# A nanobody against a peptide chain release factor-like protein

The exposed face of a β-sheet is an awkward surface to bind. Its nonpolar side chains lie among charged and polar ones, and any polar group that a binder strips of water needs a new partner. The site considered here, on a peptide chain release factor-like protein from Planctomycetota, combines such strands with a neighbouring helix that carries arginines. The binder is a 122-residue nanobody (VHH). All structures and binding effects described here are inferred by computation, not observed in experiments.

Target sequence: MHPAALDDDSLLEDCDETRTRRGGPGGQHRNKVETAVVLLHRPTGIAAEASERRSQAENRAVAVERLRLRLALEHREPVGEKPTALWRSRVRDGRLAIAIRHRDYPTLIAEAFDQLQAAGFRTASAAAALGVTTSQLIGLFRRSGPAWTAVNNARATAGLRRWA

Starting nanobody: QVQLVESGGGLVQAGASLRLSCAASGSTSFFRYATVGWYRQAPGKQRELVAAISRLGDSTNYADSVKGRFTISRDRAKNMVYLQMNSLKPEDTAVYYCNFELPLFDGSFQSWGQGTQVTVSS

The predicted pose of the binder on its target:
Amino acid sequence: MHPAALDDDSLLEDCDETRTRRGGPGGQHRNKVETAVVLLHRPTGIAAEASERRSQAENRAVAVERLRLRLALEHREPVGEKPTALWRSRVRDGRLAIAIRHRDYPTLIAEAFDQLQAAGFRTASAAAALGVTTSQLIGLFRRSGPAWTAVNNARATAGLRRWA
Amino acid sequence: QVQLVESGGGLVQAGASLRLSCAASGSTSFFRYATVGWYRQAPGKQRELVAAISRLGDSTNYADSVKGRFTISRDRAKNMVYLQMNSLKPEDTAVYYCNFELPLFDGSFQSWGQGTQVTVSS
């Protein structure tokens, strides 16, 4: 199972958490309360951070959302013989028929991205394997700036044109 | 929650060697999974990268001014990173800082040590 598909509690069991004050070369003045949360997903080494909320609990929730998306975009898993039950539940007659909730979106992206990699980033082959049209597959990534950037960078690295 | 402490600096004559150490404590997994670099800052100058090592230790890079003379290495189990500095020159005189960097979507999570002074006399 892709780690982006785990529930919050299960994902967090594989994470280390710390608090931070941002610093860098030359130093920065401290201007705000140290409520920033950084999560490190130990199995992958992928991390995420949130600092814009007023409480640690709220920042942790945002950091988990960011980590889940980053895992979906940056960590690849092998594809199975057929799409997952979640993917199939969202597909009717070759279309993604259900509005994608924020929580389910990273999981769907993870599966689509894994299938794209297995297909050498050839859009038609990945879409066929997922039981959707190419327009639906492309549209899934277009919903998120980070997802759009990540998939197009991966396509460029594979020697393919970026999606338009 | 991650502290970095540099040690091993000092006053030496040109041509001598020094070995700097960077020890991590606290939430050390963030150090263990991060890129670690040695930086230096001479009086009145900007801090510059000297050497960097990947999280697994399988890739390194160096500033041109130190290639062939300096070697960065790490011991992941001990949460240590080292800089072996051979054939030291007066222009290597600076405060040397250890830093780790863990990439995020926008920018990185970083922490810096307080630095260790290296002075090379002619």
């Amino acid at each position: 199972m892709h780690p982006a598909a785990l529930d919050d509690d299960s994902l967090l069991e594989d994470c280390d958490e710390t608090r931070t004050r941002r610093g860098g070369p030359g130093g920065q003045h401290r201007n705000k309360v140290e409520t920033a949360v950084v999560l490190l997903h130990r199995p992958t080494g992928i991390a995420a951070e949130a600092s814009e909320r007023r409480s640690q609990a709220e920042n942790r929730a945002v950091a988990v959302e960011r980590l889940r998306l980053r895992l979906a975009l940056e960590h690849r898993e092998p594809v199975g013989e057929k799409p997952t039950a979640l993917w199939r539940s969202r597909v009717r007659d070759g279309r993604l028929a259900i509005a994608i909730r924020h929580r389910d979106y990273p999981t769907l992206i993870a599966e689509a991205f894994d299938q794209l990699q297995a297909a050498g980033f050839r859009t038609a082959s990945a879409a066929a394997a997922l039981g959707v049209t190419t327009s639906q597959l492309i549209g899934l990534f277009r919903r998120s700036g980070p997802a759009w950037t990540a998939v197009n960078n991966a396509r460029a690295t594979a020697g393919l044109r970026r999606w338009a | 929650q991650v502290q970095l402490v540099e040690s091993g600096g000092g006053l030496v004559q040109a041509g001598a060697s020094l070995r700097l150490s960077c020890a991590a404590s606290g939430s050390t997994s963030f150090f263990r999974y991060a890129t670690v670099g040695w930086y230096r800052q001479a009086p009145g100058k900007q801090r510059e990268l000297v050497a960097a090592i990947s999280r697994l230790g399988d890739s390194t890079n160096y500033a041109d001014s130190v290639k062939g003379r300096f070697t960065i290495s790490r011991d992941r189990a001990k949460n240590m990173v080292y800089l072996q500095m051979n054939s030291l020159k007066p222009e290597d005189t600076a405060v040397y800082y250890c830093n780790f960097e863990l990439p995020l979507f926008d920018g990185s999570f970083q922490s810096w040590g307080q630095g260790t002074q290296v002075t090379v006399s002619s």

Numbering runs sequentially along each chain and follows no antibody scheme. At the start, the binder's CDR1 lies over target strand residues D16 to T18, V38 and L40. CDR3 shares part of that surface and extends across target A47 to E49 toward R70 on the helix. Each round makes one substitution in the parent, the best design so far, and is judged against it.

## CDR3 across the strands

Round 1 makes L104V in CDR3, where the leucine rests on target A47, A48 and E49. The variant is a better predicted binder and becomes the parent. Valine covers the same residues, while binder Y33 gains contact with target G45 and binder L102 loses target L40. A shorter, β-branched side chain may fit this strand with less conformational freedom to give up.

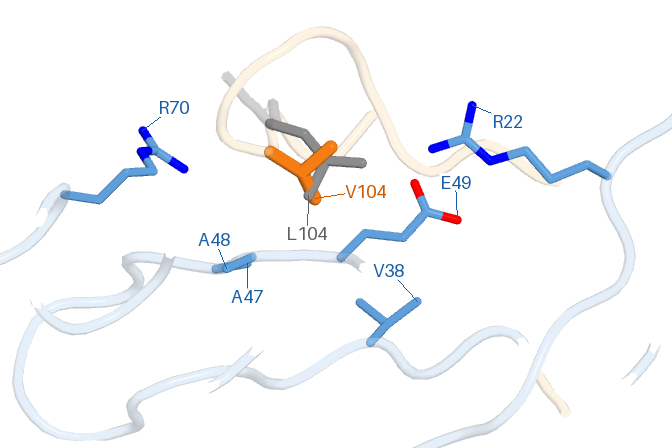
L104V beside target A47, A48 and E49, with the old side chain in gray, the new one in orange and target residues in blue. These views use one predicted model apiece and draw its polar contacts as dashes; some don't hold up in repeat predictions, and the text doesn't count them.

In round 2, F109T replaces a ring that lies against target T18, T20 and V38. The design ranks far lower than the parent. Threonine only grazes target T20, V38 and E49, and binder Y33 loses contact with target R42. The small side chain probably cannot span the patch that the ring covers.

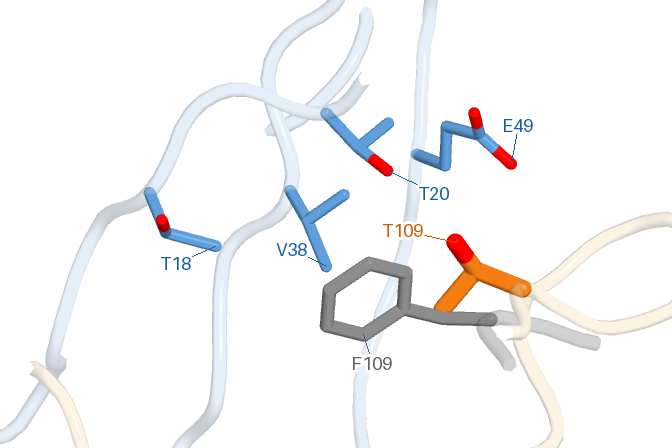
F109T with target T18, T20, V38 and E49.

Binder P103 hydrogen-bonds through its backbone to target R70, and round 3 tests P103W. The substitution is predicted to be damaging. The bond survives and binder L102 regains target L40, but binder Q1 loses its backbone hydrogen bond to target T18, and binder Y33 leaves target R42. Proline's constrained backbone may help to set the loop's shape, and with it the seating of the whole nanobody.

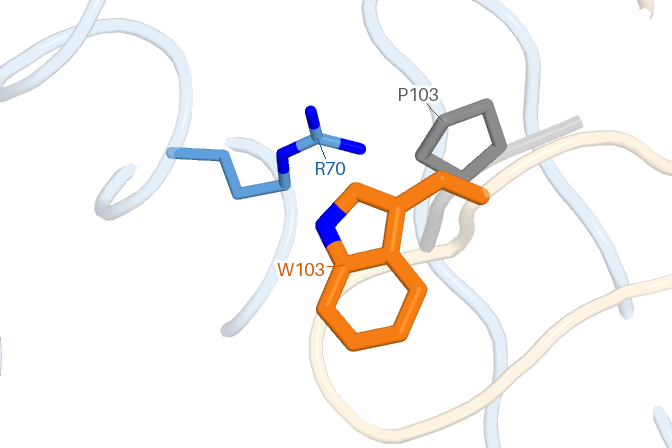
P103W beside target R70.

## The sheet face and the helix

Round 4 moves to CDR1 with F30N. The phenylalanine bridges neighbouring target strands, touching D16, E17 and T18 on one and V38 and L40 on the other. This variant is a much poorer predicted binder, and no reliable bound arrangement emerges for it. A small amide is probably a poor replacement for a broad nonpolar surface over the valine and leucine.

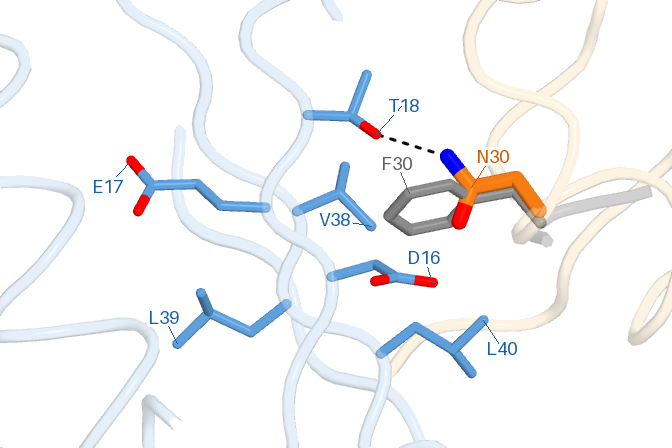
F30N with target D16 to T18 and V38 to L40.

F105I, in round 5, changes the CDR3 ring that sits against target L69, R70 and P146. It ranks lower. Of those partners isoleucine keeps only R70, so it seems to give up the ring's reach while offering no new interaction in return.

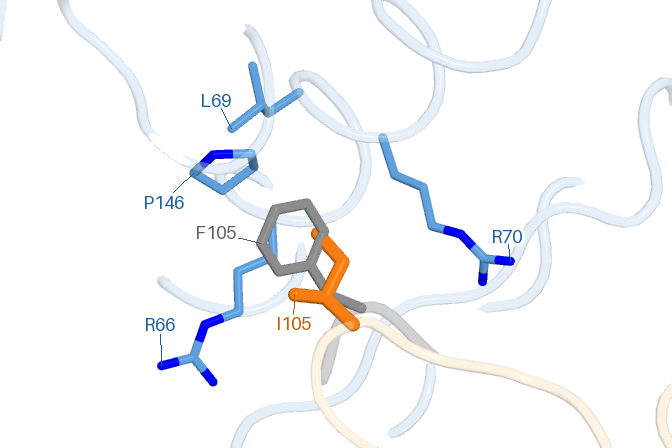
F105I near target R66, L69, R70 and P146.

Round 6 returns to the ring over target T18, T20 and V38 with F109D. The change is predicted to be severely damaging, and the nanobody cannot be placed with confidence. As with threonine, lost coverage is a likely cause. Aspartate would also bring a negative charge close to target V38 and E49.

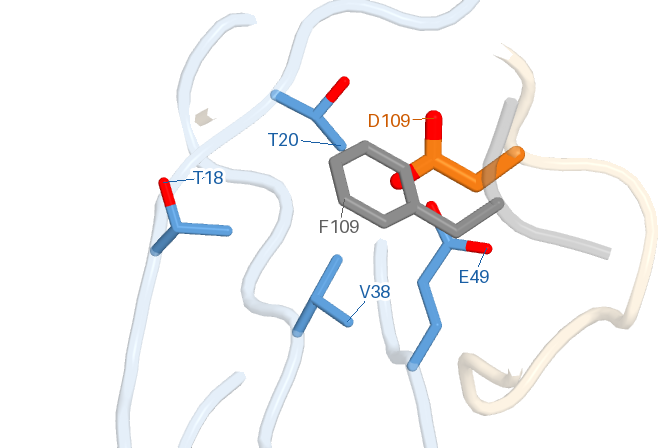
F109D, laid onto the parent's pose, with target T18, T20, V38 and E49.

## CDR1 on the sheet face

In round 7, F30Y adds a hydroxyl to the ring that covers target D16, E17, T18, V38 and L40. The result is a poorer predicted binder. Tyrosine retains most of the packing and is modelled with hydrogen bonds to the target backbone at D16, E17, T18 and V38, while binder Y33 picks up target T44. These bonds may fail to repay the cost of removing water from the hydroxyl, particularly if the strand backbone is already paired. Additional contacts need not make a better design.

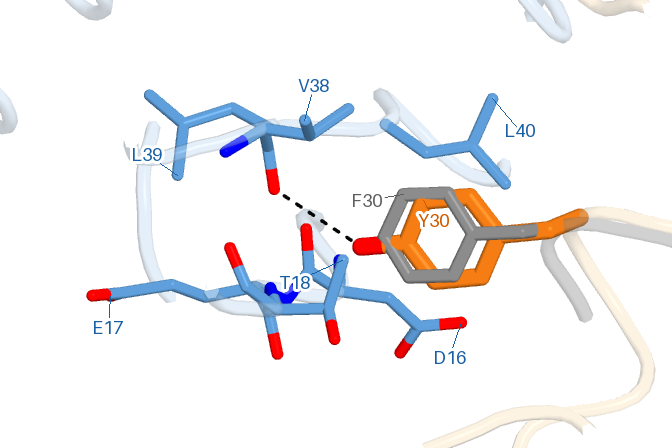
F30Y among target D16, E17, T18, V38 and L40.

Round 8 tries F30I, exchanging the same strand-bridging ring for a branched aliphatic group. The variant ranks far lower, and its position on the target is uncertain. Hydrophobicity alone appears insufficient here: isoleucine branches close to the backbone and lacks the ring's length and flat face.

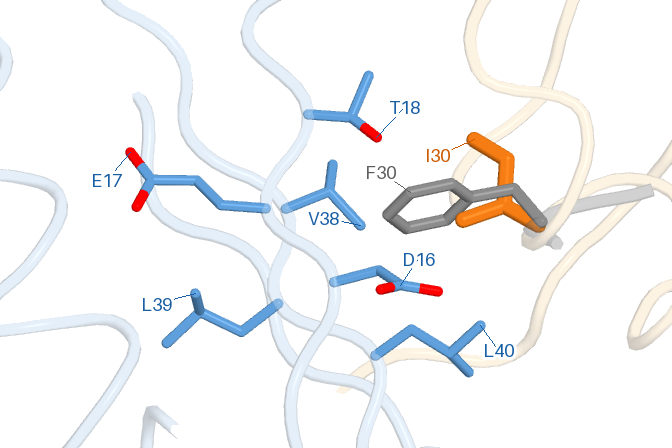
F30I with target D16 to T18 and V38 to L40.

With F30K, round 9 puts a positive charge where the ring meets target D16 and E17 as well as V38 and L40. Lysine is predicted to be highly damaging. There is no dependable complex from which to read contacts, but the nearby acids apparently do not compensate for placing a flexible, charged chain over the nonpolar part of the patch.

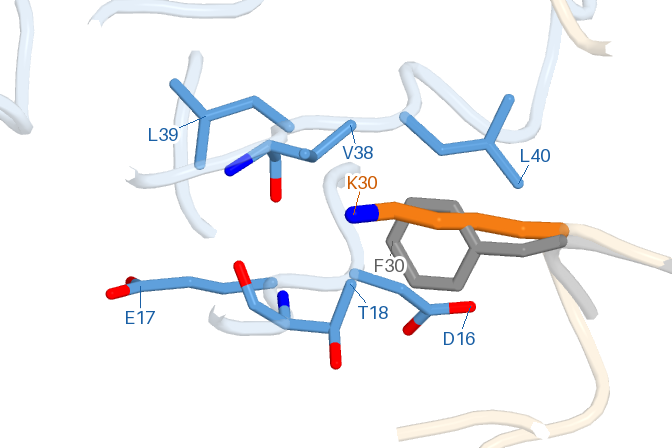
F30K, superimposed on the parent's pose, with target D16, E17, T18, V38 and L40.

Round 10 makes F30L, again replacing the ring that spans both strands. It ranks lower than the parent. Leucine reaches only target T18 and V38. Binder S27 and S29 settle against target T18 and D16 respectively, but target T18 loses its hydrogen bond with binder Q1 and its packing with binder F109. Leucine probably mimics the ring better than isoleucine does, though it still covers too little. The parent keeps F30.

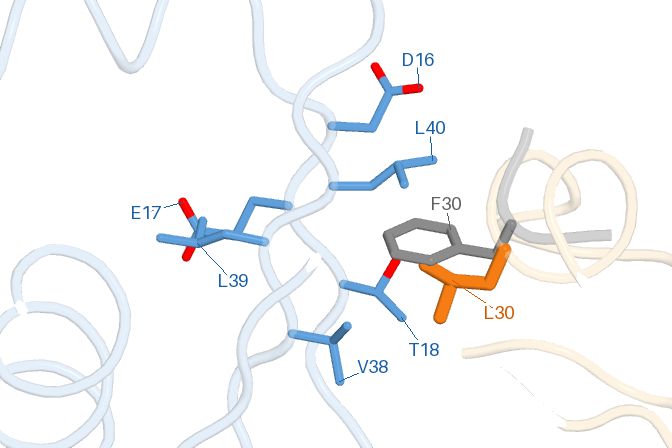
F30L over target T18, V38 and their strand neighbours.

## CDR3 between strand and helix

Binder L102 rests on target A47, and round 11 tests L102S. The variant is a far poorer predicted binder, with no well-defined binding mode. Although the leucine's contact looks modest, it may fill the space above the small alanine in a way that short, polar serine cannot.

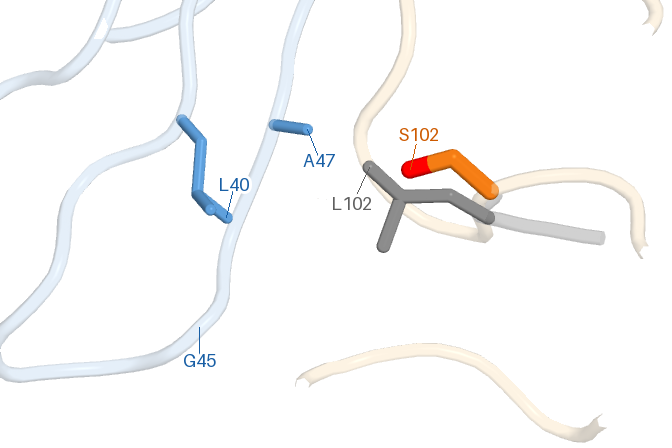
L102S, laid onto the parent's pose, with target L40, G45 and A47.

Round 12 puts a larger residue at that contact with target A47, through L102Y. This substitution is predicted to be very damaging, and again the complex cannot be modelled reliably. Tyrosine may be too bulky or too polar for the space. Together with serine, it suggests a need for a medium-sized nonpolar side chain, although neither variant separates size from polarity.

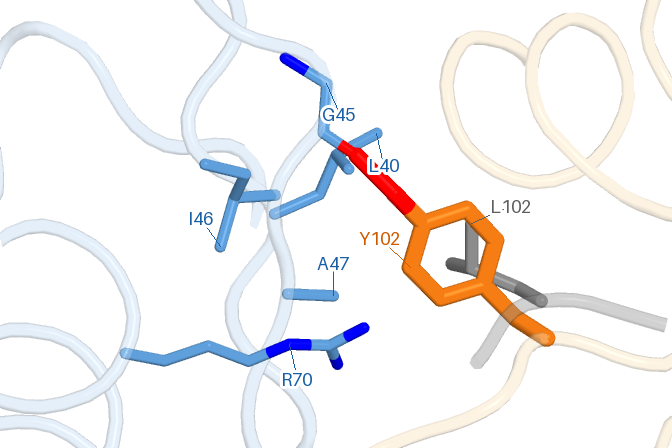
L102Y with target L40, G45, I46, A47 and R70.

In round 13, F105R replaces the ring against target L69, R70 and P146 with a long cationic chain. The design ranks lower. Arginine makes only glancing contact with target R70 and P146. Lost packing probably combines with repulsion from target R66 and R70.

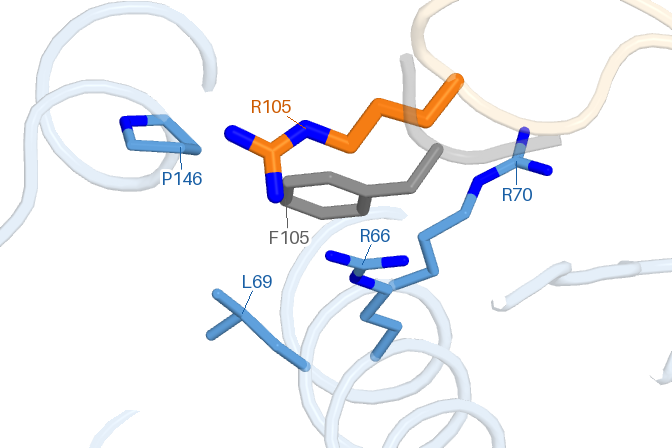
F105R near target R66, L69, R70 and P146.

Round 14 gives the same position the opposite charge with F105E, again removing the ring from target L69, R70 and P146. The substitution is predicted to be tolerated: the variant ranks about level with the parent and is not carried forward. Glutamate trades the ring's packing for a salt bridge with target R66, which suggests that a suitable polar interaction can stand in for nonpolar contact here.

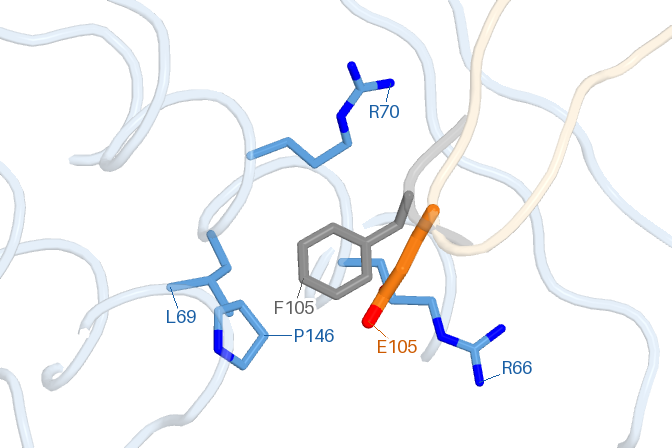
F105E with target R66, L69, R70 and P146.

## The flanks of CDR1

S27D, in round 15, alters a serine that only brushes target T18. It is predicted to be advantageous, and the parent now carries L104V+S27D. Aspartate both packs against target T18 and hydrogen-bonds to it, and binder Q1, in the framework, gains a hydrogen bond to target E34. The carboxylate reaches further than the serine hydroxyl and is a good acceptor, which probably turns a marginal contact into a useful one.

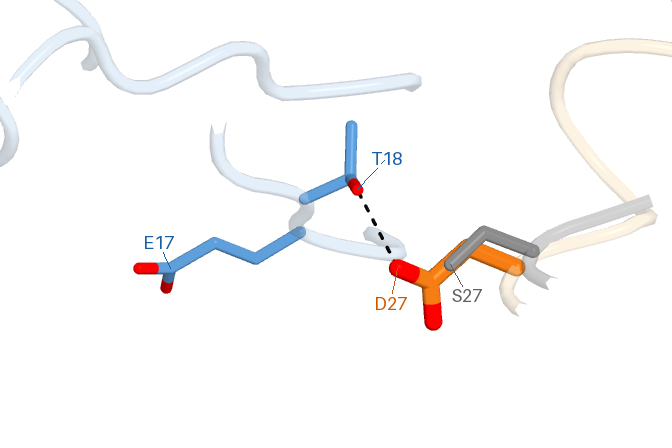
S27D beside target E17 and T18.

Round 16 makes Y33T. The tyrosine lies against target L40, R42 and G45 and hydrogen-bonds to the backbone of R42. The variant is a poorer predicted binder. Threonine still touches target L40 and G45 but loses both interactions with R42, presumably because it is too short to reach that part of the target loop.

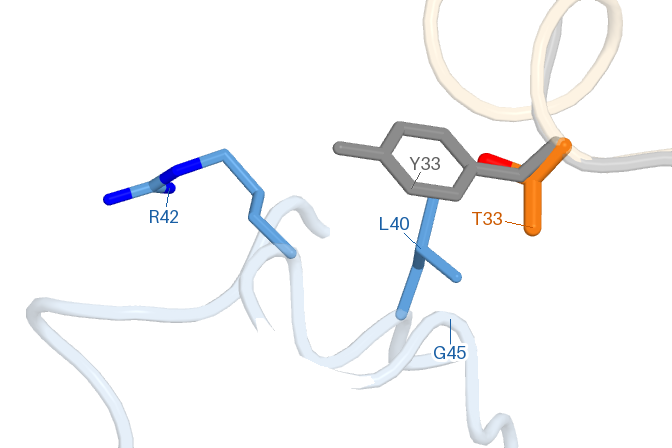
Y33T with target L40, R42 and G45.

## CDR3 beside the helix arginines

Round 17 tests F105Q. In the current parent, the ring contacts target R66, L69, R70 and P146. The variant ranks higher, and F105Q is carried forward. Glutamine stays against target R66 and R70 and adds a hydrogen bond to the backbone of target E49. It may succeed by combining packing with a polar bond, whereas isoleucine offers only reduced packing, glutamate only a salt bridge and arginine little of either. Those variants lack S27D, so the comparison is indirect.

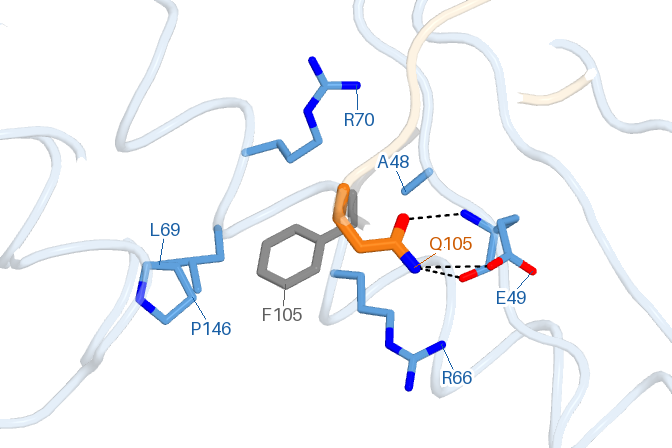
F105Q among target E49, R66, L69, R70 and P146.

In round 18, P103I replaces the proline whose backbone bonds to target R70. The change is predicted to be strongly damaging, and the parent stays as it is. The backbone bond persists, and binder S29 and L102 gain packing on target D16 and L40 respectively. Binder Y33, however, loses its hydrogen bond to the target R42 backbone and its contact with target G45. As with tryptophan, the distant changes suggest a shift in how the nanobody sits, though the contacts do not explain the size of the drop.

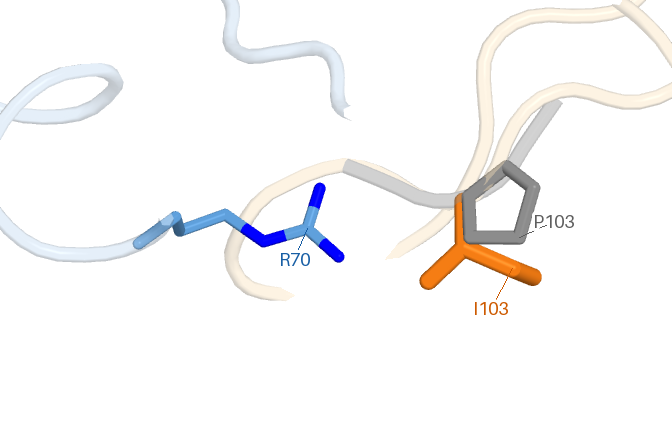
P103I beside target R70.

## The interface as a whole

The best design is S27D+L104V+F105Q. It is a far better predicted binder than the starting nanobody, and its interface is modelled with confidence.

Final sequence: QVQLVESGGGLVQAGASLRLSCAASGDTSFFRYATVGWYRQAPGKQRELVAAISRLGDSTNYADSVKGRFTISRDRAKNMVYLQMNSLKPEDTAVYYCNFELPVQDGSFQSWGQGTQVTVSS

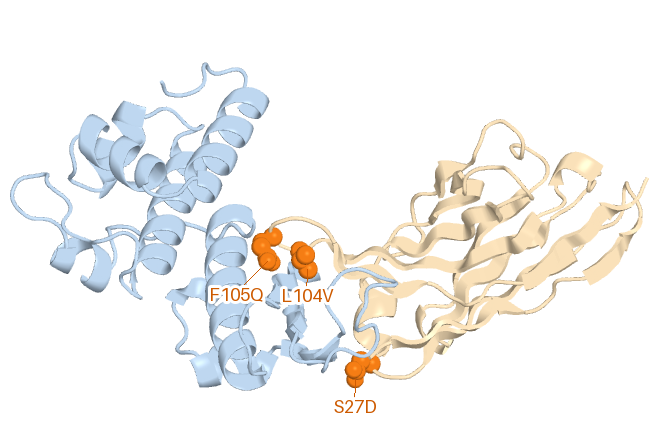
The final complex, with the target in pale blue, the binder in pale orange and the side chains of S27D+L104V+F105Q as orange spheres.

The predictions favor a binder that covers the target's sheet with well-fitted nonpolar side chains. Binder F30 spans the strands from target D16 to L40, binder F109 covers target T18, T20 and V38, and binder L102 sits over target A47. Every replacement tried at these positions ranks lower, most by a wide margin. At binder position 104, compact valine is preferred to leucine. Proline is preferred at 103, probably for the shape it gives CDR3.

Around this core, the predictions favor polar groups that pack and hydrogen-bond at once: binder D27 on target T18, binder Y33 reaching the target R42 backbone, and binder Q105 lying along the helix arginines while bonding to the target E49 backbone.

They argue against small or charged residues in place of binder F30 and F109, and even against tyrosine or aliphatic substitutes at 30. They also disfavor serine or tyrosine at binder position 102, a bulky replacement for the proline at 103, a short side chain at 33, and either isoleucine or a positive charge at 105, next to target R66 and R70.